Scientist: The target is a YciE/YciF family protein from Alphaproteobacteria: MATTKTLADAFHETLKDVLYAERASARALKKSAKAAKELELKKAFEEHLEETETQIERLSEIFAIIGKTPRAKTCEAMQGITSEMEEDLEDFAESPASDDVLIGCAQAVEHYEIARYGMLRSWSAKLGYDEATPLLQKTLEEEKAADERLSKIAEQLAA

The starting minibinder is: QKYPVDSDMTKQEIKDMIVEVYDDMMDKIDDAKDEKNPEKKAALYRKAARLLALMLALIIRLLQ

Predicted structure:
């Protein structure tokens, strides 16, 4: 008796991965805000932490739309990204490049989320999840804006 | 409820929840170490203790 996974199954599995990823991202943002030396970078992390907490609540709405309990699934990709970020934070803590390294690590997190929310948004439209689609689009736009803000701060840092 | 536990959770779901509960517990401990206010510090450690208890319950269930 074979059970064939569907696009709806992929959406639900990815939603669980993203819930884990957002919670891991929030913890990383808190640590990053403490580690950041430039005031504008520290503010960017603090403000995006608040935004990320709102995005976690928004995920709960999306779980409800599809009739599922919010449940995180271990996301090995995000574990690896945040693990490498913690290693680099420690290794470069006393370096004049500390903020540059921190931005690079943070952008890896943002681009992972951009990819996953982009796919979720596309799949939600195909699946007819009309109430979920604008919620996913809003988060996708927020992650893109956060990444762009980090790029601008990086350009302003002294070499 | 941040960590909904159902009687029909798969072993993989239990393992995933253990990882998440561990991460959350360690985050509370890290916050407590930096906290200056003794009442807030104690509250953070109590939250970590409750997460530890949940993690142990999940481990016991995994072994059944």
């Amino acid at each position: 008796m074979a059970t064939t996974k569907t696009l709806a199954d992929a959406f639900h599995e990815t939603l669980k991965d993203v819930l884990y990823a957002e919670r891991a991202s929030a913890r990383a943002l808190k640590k990053s805000a403490k580690a950041a030396k430039e005031l504008e970078l520290k503010k960017a992390f603090e403000e995006h932490l608040e935004e990320t907490e709102t995005q976690i609540e928004r995920l709960s709405e999306i779980f409800a739309i599809i009739g599922k309990t919010p449940r995180a699934k271990t996301c090995e990709a995000m574990q690896g990204i945040t693990s490498e970020m913690e290693e680099d934070l420690e290794d470069f803590a006393e370096s004049p490049a500390s903020d540059d390294v921190l931005i690079g690590c943070a952008q890896a997190v943002e681009h992972y989320e951009i990819a996953r929310y982009g796919m979720l948004r596309s799949w939600s439209a195909k699946l007819g999840y009309d109430e979920a689609t604008p919620l996913l689009q809003k988060t996708l736009e927020e992650e893109k804006a956060a990444d762009e803000r980090l790029s601008k701060i990086a350009e302003q840092l002294a070499a | 409820q941040k960590y909904p536990v159902d009687s029909d959770m798969t072993k993989q779901e239990i393992k995933d929840m253990i990882v998440e509960v561990y991460d959350d517990m360690m985050d509370k401990i890290d916050d407590a170490k930096d906290e200056k206010n003794p009442e807030k510090k104690a509250a953070l450690y109590r939250k970590a203790a409750r997460l530890l208890a949940l993690m142990l319950a999940l481990i016991i269930r995994l072994l059944q």

Where do they meet?

Colleague: At a largely basic site. The target's helices present Tyr20, Arg23, Arg27, Lys30, Lys31, Lys34 and Gln79, and a loop contributes Thr69 through Thr74. The binder uses its opening loop and first helix. Every structure and binding verdict here comes from computation, not experiment.

Scientist: Binder Pro4 rests on target Thr69, and its backbone hydrogen-bonds to Arg71. Does Pro4Tyr improve or worsen predicted binding?

Colleague: Neither; it looks neutral, so proline stays. Tyrosine keeps both contacts and adds target Pro70, while binder Glu20 loses its packing against target Arg23.

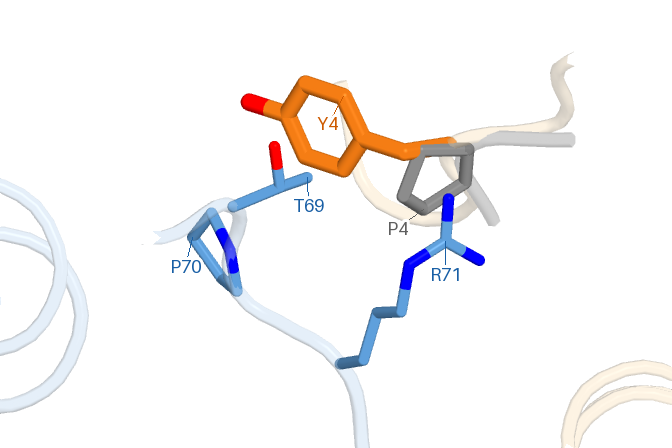
Pro4Tyr, with the old side chain gray, the new one orange, and target Thr69, Pro70 and Arg71 blue. Each close-up shows one of several predicted models, with close polar atoms joined by dashes; a bond that most other predictions lack is treated as absent in the text.

Scientist: Binder Lys2 lies against target Arg23. How would you categorise Lys2Gln?

Colleague: Affinity-neutral in the prediction, and not kept. Glutamine only grazes that arginine; perhaps reduced repulsion offsets the lost packing.

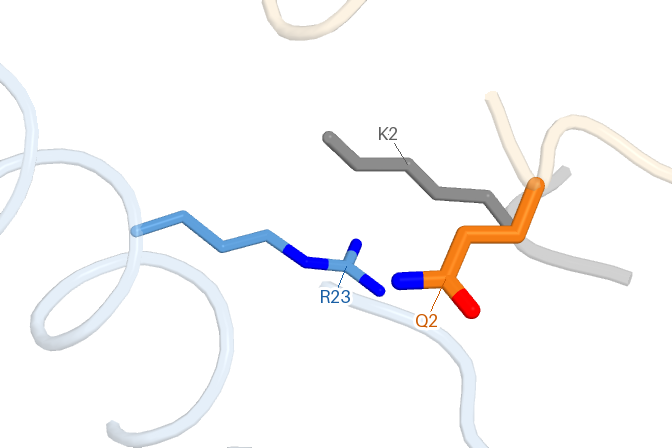
Lys2Gln beside target Arg23.

Scientist: On the binder's helix, Asp27 touches target Arg27, and both it and binder Asp31 form salt bridges with target Lys30. Does Asp27Tyr + Asp31Gln retain, exceed or fall short of the incumbent's predicted binding?

Colleague: It falls far short, with no reliable pose. Removing both acidic partners of that lysine may be responsible, but the mutations' effects can't be separated.

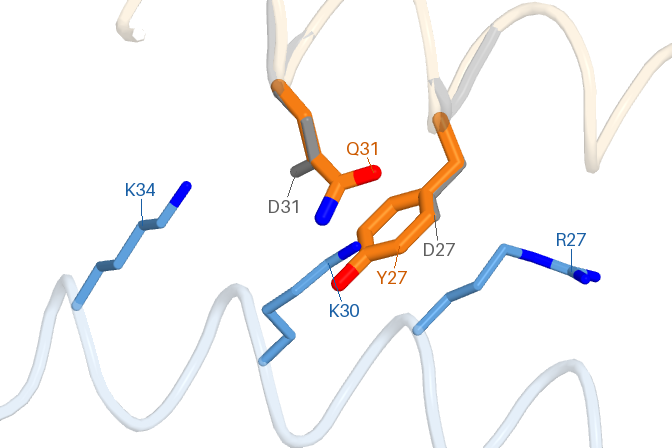
Asp27Tyr + Asp31Gln overlaid on the earlier pose, with target Arg27, Lys30 and Lys34.

Scientist: Binder Val19 skims target Tyr20, Thr74 and Gln79, while binder Pro4 meets the target's loop. Does Pro4Glu + Val19His help or hurt?

Colleague: It hurts predicted binding. Histidine settles against target Tyr20 and Thr74 and hydrogen-bonds to Gln79. However, glutamate loses the packing against target Thr69, and binder Asp23 loses its hydrogen bond to target Tyr20. Those losses may outweigh the gains.

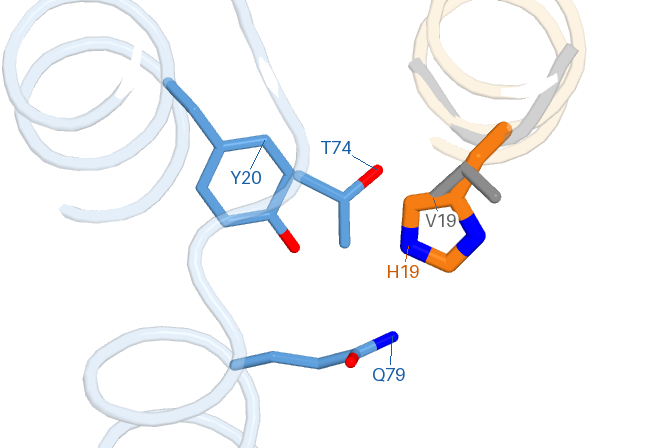
Val19His among target Tyr20, Thr74 and Gln79.

Scientist: Binder Glu13 leans on target Arg71. Which category fits Glu13Trp?

Colleague: Strongly affinity-reducing, as modelled. The mutant's placement is uncertain; a bulky ring may suit this basic loop less than a flexible acid does.

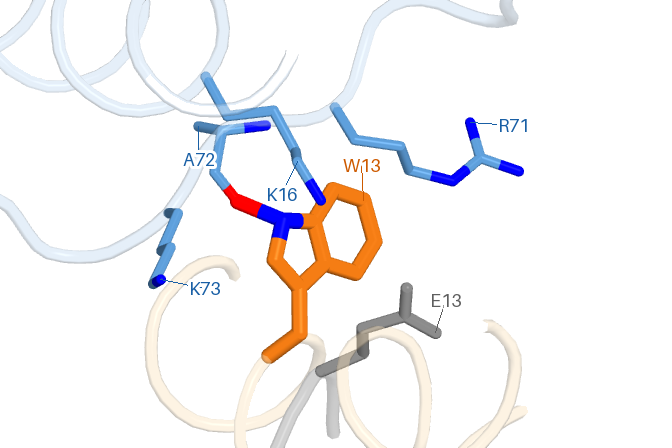
Glu13Trp near target Lys16, Arg71, Ala72 and Lys73.

Scientist: Binder Asp31 pairs with target Lys30. How does Asp31Ala compare with the incumbent?

Colleague: Its predicted binding falls short, and no dependable pose emerges. Alanine cannot form a salt bridge, suggesting that the charge matters here.

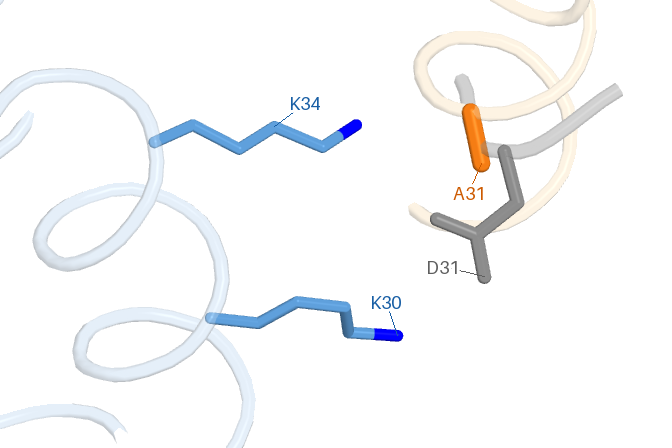
Asp31Ala near target Lys30 and Lys34.

Scientist: Binder Asp27 contacts target Arg27 and bridges to Lys30. Does Asp27Phe improve or worsen things?

Colleague: It improves predicted binding and becomes the incumbent. The bridge goes, but the ring lies against target Arg27, Lys30 and Lys31. Their long hydrocarbon stems probably offer a nonpolar surface beneath the charged tips.

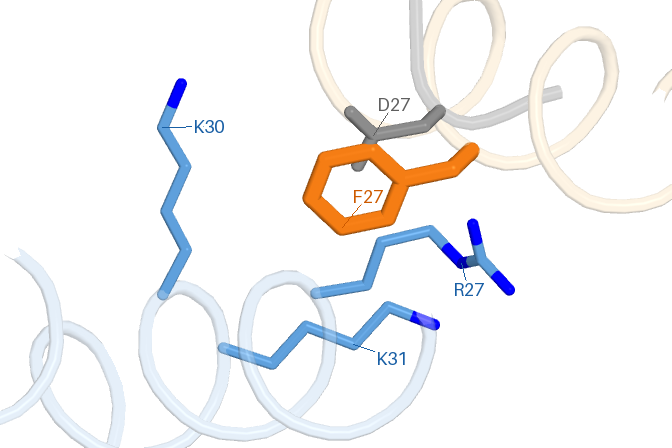
Asp27Phe with target Arg27, Lys30 and Lys31.

Scientist: Binder Glu20 now packs against target Tyr20 and Arg23, forming a salt bridge with the latter. Categorise Glu20Asp.

Colleague: Predicted to be affinity-enhancing, and carried forward. Aspartate keeps the bridge but loses the packing, so contacts alone don't explain the gain. A shorter side chain may sacrifice less freedom on binding.

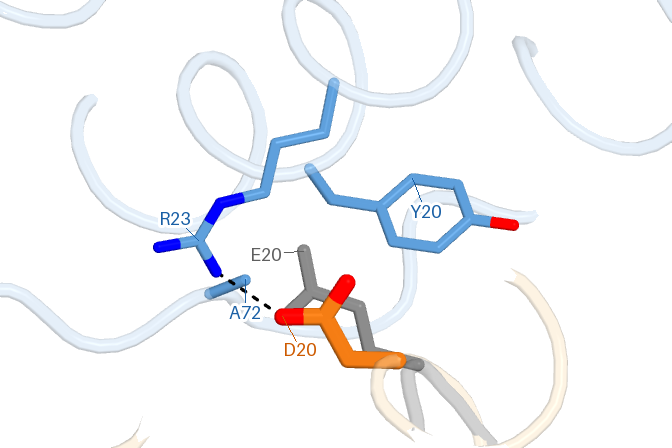
Glu20Asp with target Tyr20, Arg23 and Ala72.

Scientist: Binder Asp6 and Asp20 bridge to target Arg71 and Arg23, respectively. Where does Asp6Thr + Asp20Asn stand against the incumbent?

Colleague: It falls short in computed binding. Threonine hydrogen-bonds to target Arg71; asparagine touches target Tyr20 and bonds to the backbone of Lys73. Binder Asp16 also gains a bond to the backbone of target Thr74. These apparently cannot replace the lost salt bridges.

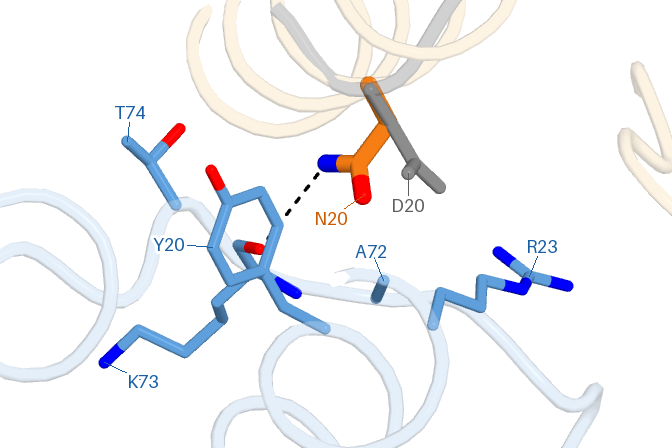
Asp20Asn with target Tyr20, Arg23, Ala72, Lys73 and Thr74.

Scientist: Binder Phe27 spans target Arg27, Lys30 and Lys31. Is the reversal, Phe27Asp, better or worse?

Colleague: Worse for predicted binding, even though the bridge to target Lys30 returns and binder Asp23 gains packing against target Arg27. The ring's packing seems worth more here than a charge pair.

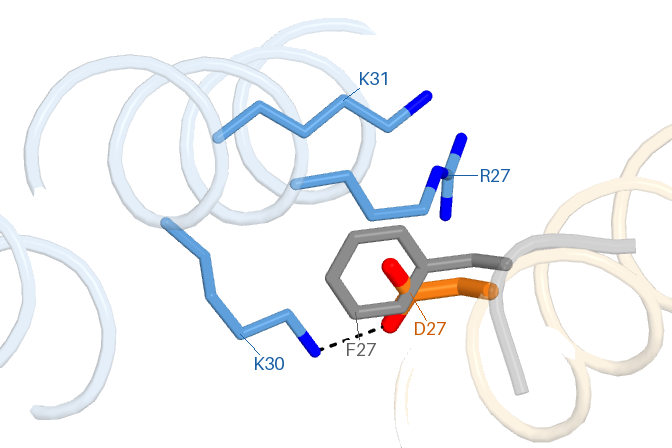
Phe27Asp with target Arg27, Lys30 and Lys31.

Scientist: In the binder's loop, Tyr3 only brushes target Arg23. How do you classify Tyr3Ile?

Colleague: Sharply affinity-reducing in the prediction, without a trustworthy pose. So slight a contact doesn't explain that; tyrosine might help shape the binder's loop.

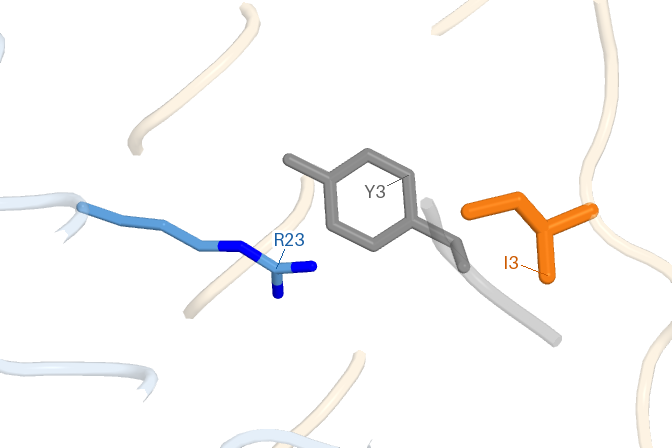
Tyr3Ile overlaid on the earlier pose, beside target Arg23.

Scientist: Binder Asp30 hardly reaches target Lys31, while binder Asp31 now bridges to target Lys30 and Lys34. Does Asp30Trp + Asp31Glu match, exceed or trail the incumbent?

Colleague: It exceeds it in predicted binding, and both mutations stay. Tryptophan lies against target Lys31 and Lys34, while glutamate keeps only the Lys30 bridge. Covering more lysine stems plausibly helps, though neither mutation can be credited alone.

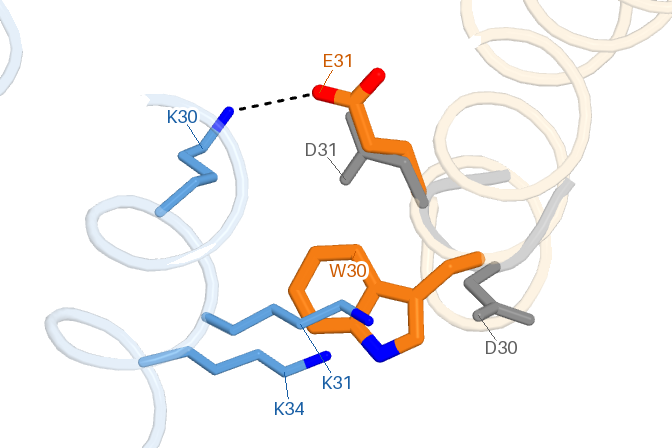
Asp30Trp + Asp31Glu with target Lys30, Lys31 and Lys34.

Scientist: Binder Met9, in the loop, rests against target Arg71. Does Met9Tyr strengthen or weaken predicted binding?

Colleague: It weakens it greatly, leaving the pose unresolved. A rigid ring may not fit where flexible methionine does.

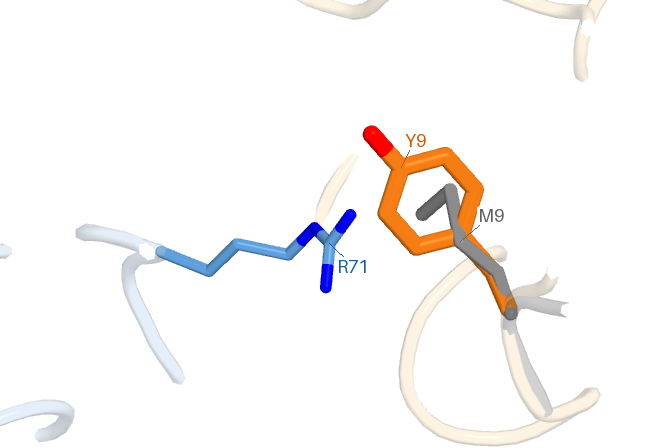
Met9Tyr overlaid on the earlier pose, beside target Arg71.

Scientist: Binder Asp6 pairs with target Arg71, and binder Asp34 with target Lys34. Categorise Asp6Gln + Asp34Tyr.

Colleague: Heavily affinity-reducing, as computed, with no reliable placement. Losing an acid at each end of the interface is a likely cause, though their shares are unknown.

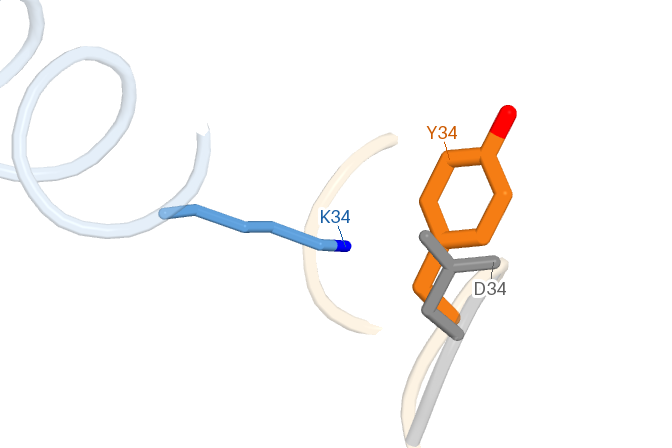
Asp34Tyr overlaid on the earlier pose, beside target Lys34.

Scientist: Binder Phe27 still covers target Arg27, Lys30 and Lys31. Does Phe27Trp retain, exceed or fall short of the incumbent's modelled binding?

Colleague: It falls far short. Tryptophan touches the same residues, but binder Glu31 loses its bridge to target Lys30. The larger ring may displace that lysine.

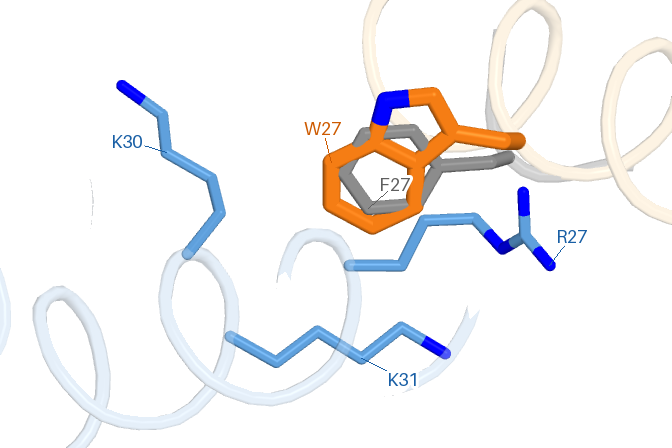
Phe27Trp with target Arg27, Lys30 and Lys31.

Scientist: Binder Asp23 hydrogen-bonds to target Tyr20 and bridges to Arg27. Does Asp23Thr improve or worsen predicted binding?

Colleague: It worsens it severely, and the pose is uncertain. Uncharged threonine cannot keep the salt bridge and may miss the hydrogen bond too.

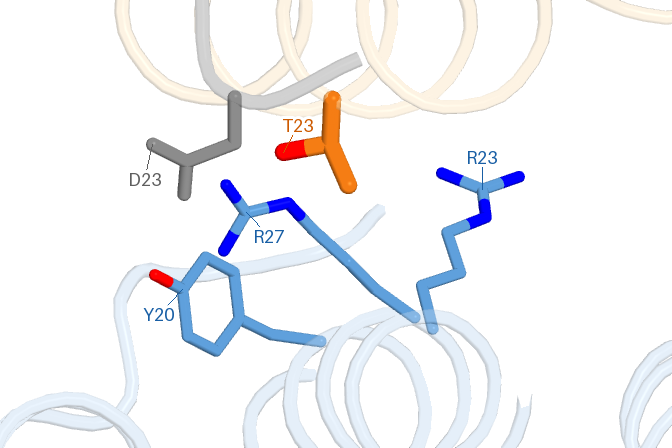
Asp23Thr with target Tyr20, Arg23 and Arg27.

Scientist: Binder Val19 lightly touches target Tyr20, Thr74 and Gln79. Which category fits Val19Tyr?

Colleague: Predicted to be affinity-reducing. Tyrosine merely grazes target Thr74. Together with the histidine mutant, this hints that larger rings fit poorly here.

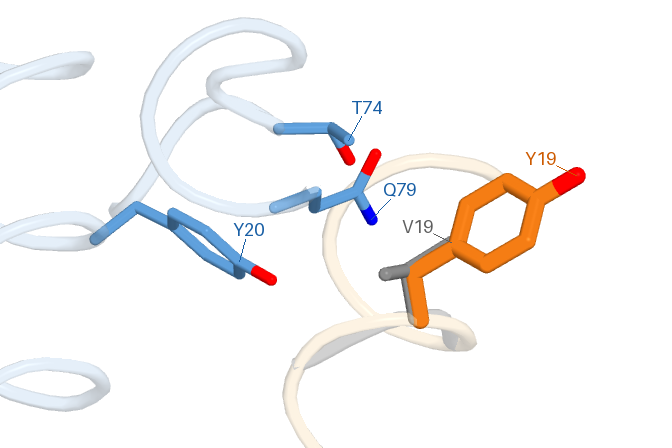
Val19Tyr with target Tyr20, Thr74 and Gln79.

Scientist: Which design comes out best overall?

Colleague: The one carrying Glu20Asp + Asp27Phe + Asp30Trp + Asp31Glu, with a confidently modelled interface and far better predicted binding than the start: QKYPVDSDMTKQEIKDMIVDVYDDMMFKIWEAKDEKNPEKKAALYRKAARLLALMLALIIRLLQ

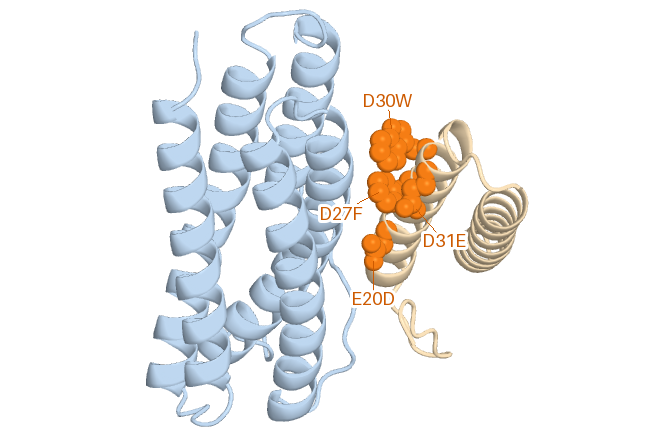
The final complex, with the target pale blue, the binder pale orange, and side chains that differ from the start as orange spheres.

Scientist: So what does this target want from a binder?

Colleague: The predictions favor a helix lined with acids: binder Asp20, Asp23, Glu31 and Asp34 pair with target Arg23, Arg27, Lys30 and Lys34, respectively. Among those acids, they favor aromatic rings against the target's arginine and lysine stems: phenylalanine at binder position 27 and, alongside Glu31, tryptophan at 30. Binder Pro4, Asp6, Met9 and Asp16 hold the target's loop, chiefly around its Arg71.

Binder positions 2 and 4 tolerate the single changes tried, but Tyr3 and Glu13 look best left alone. The predictions argue against neutralising the final design's bridging acids, enlarging Phe27 to tryptophan, or putting bulky rings at binder positions 9, 13 and 19.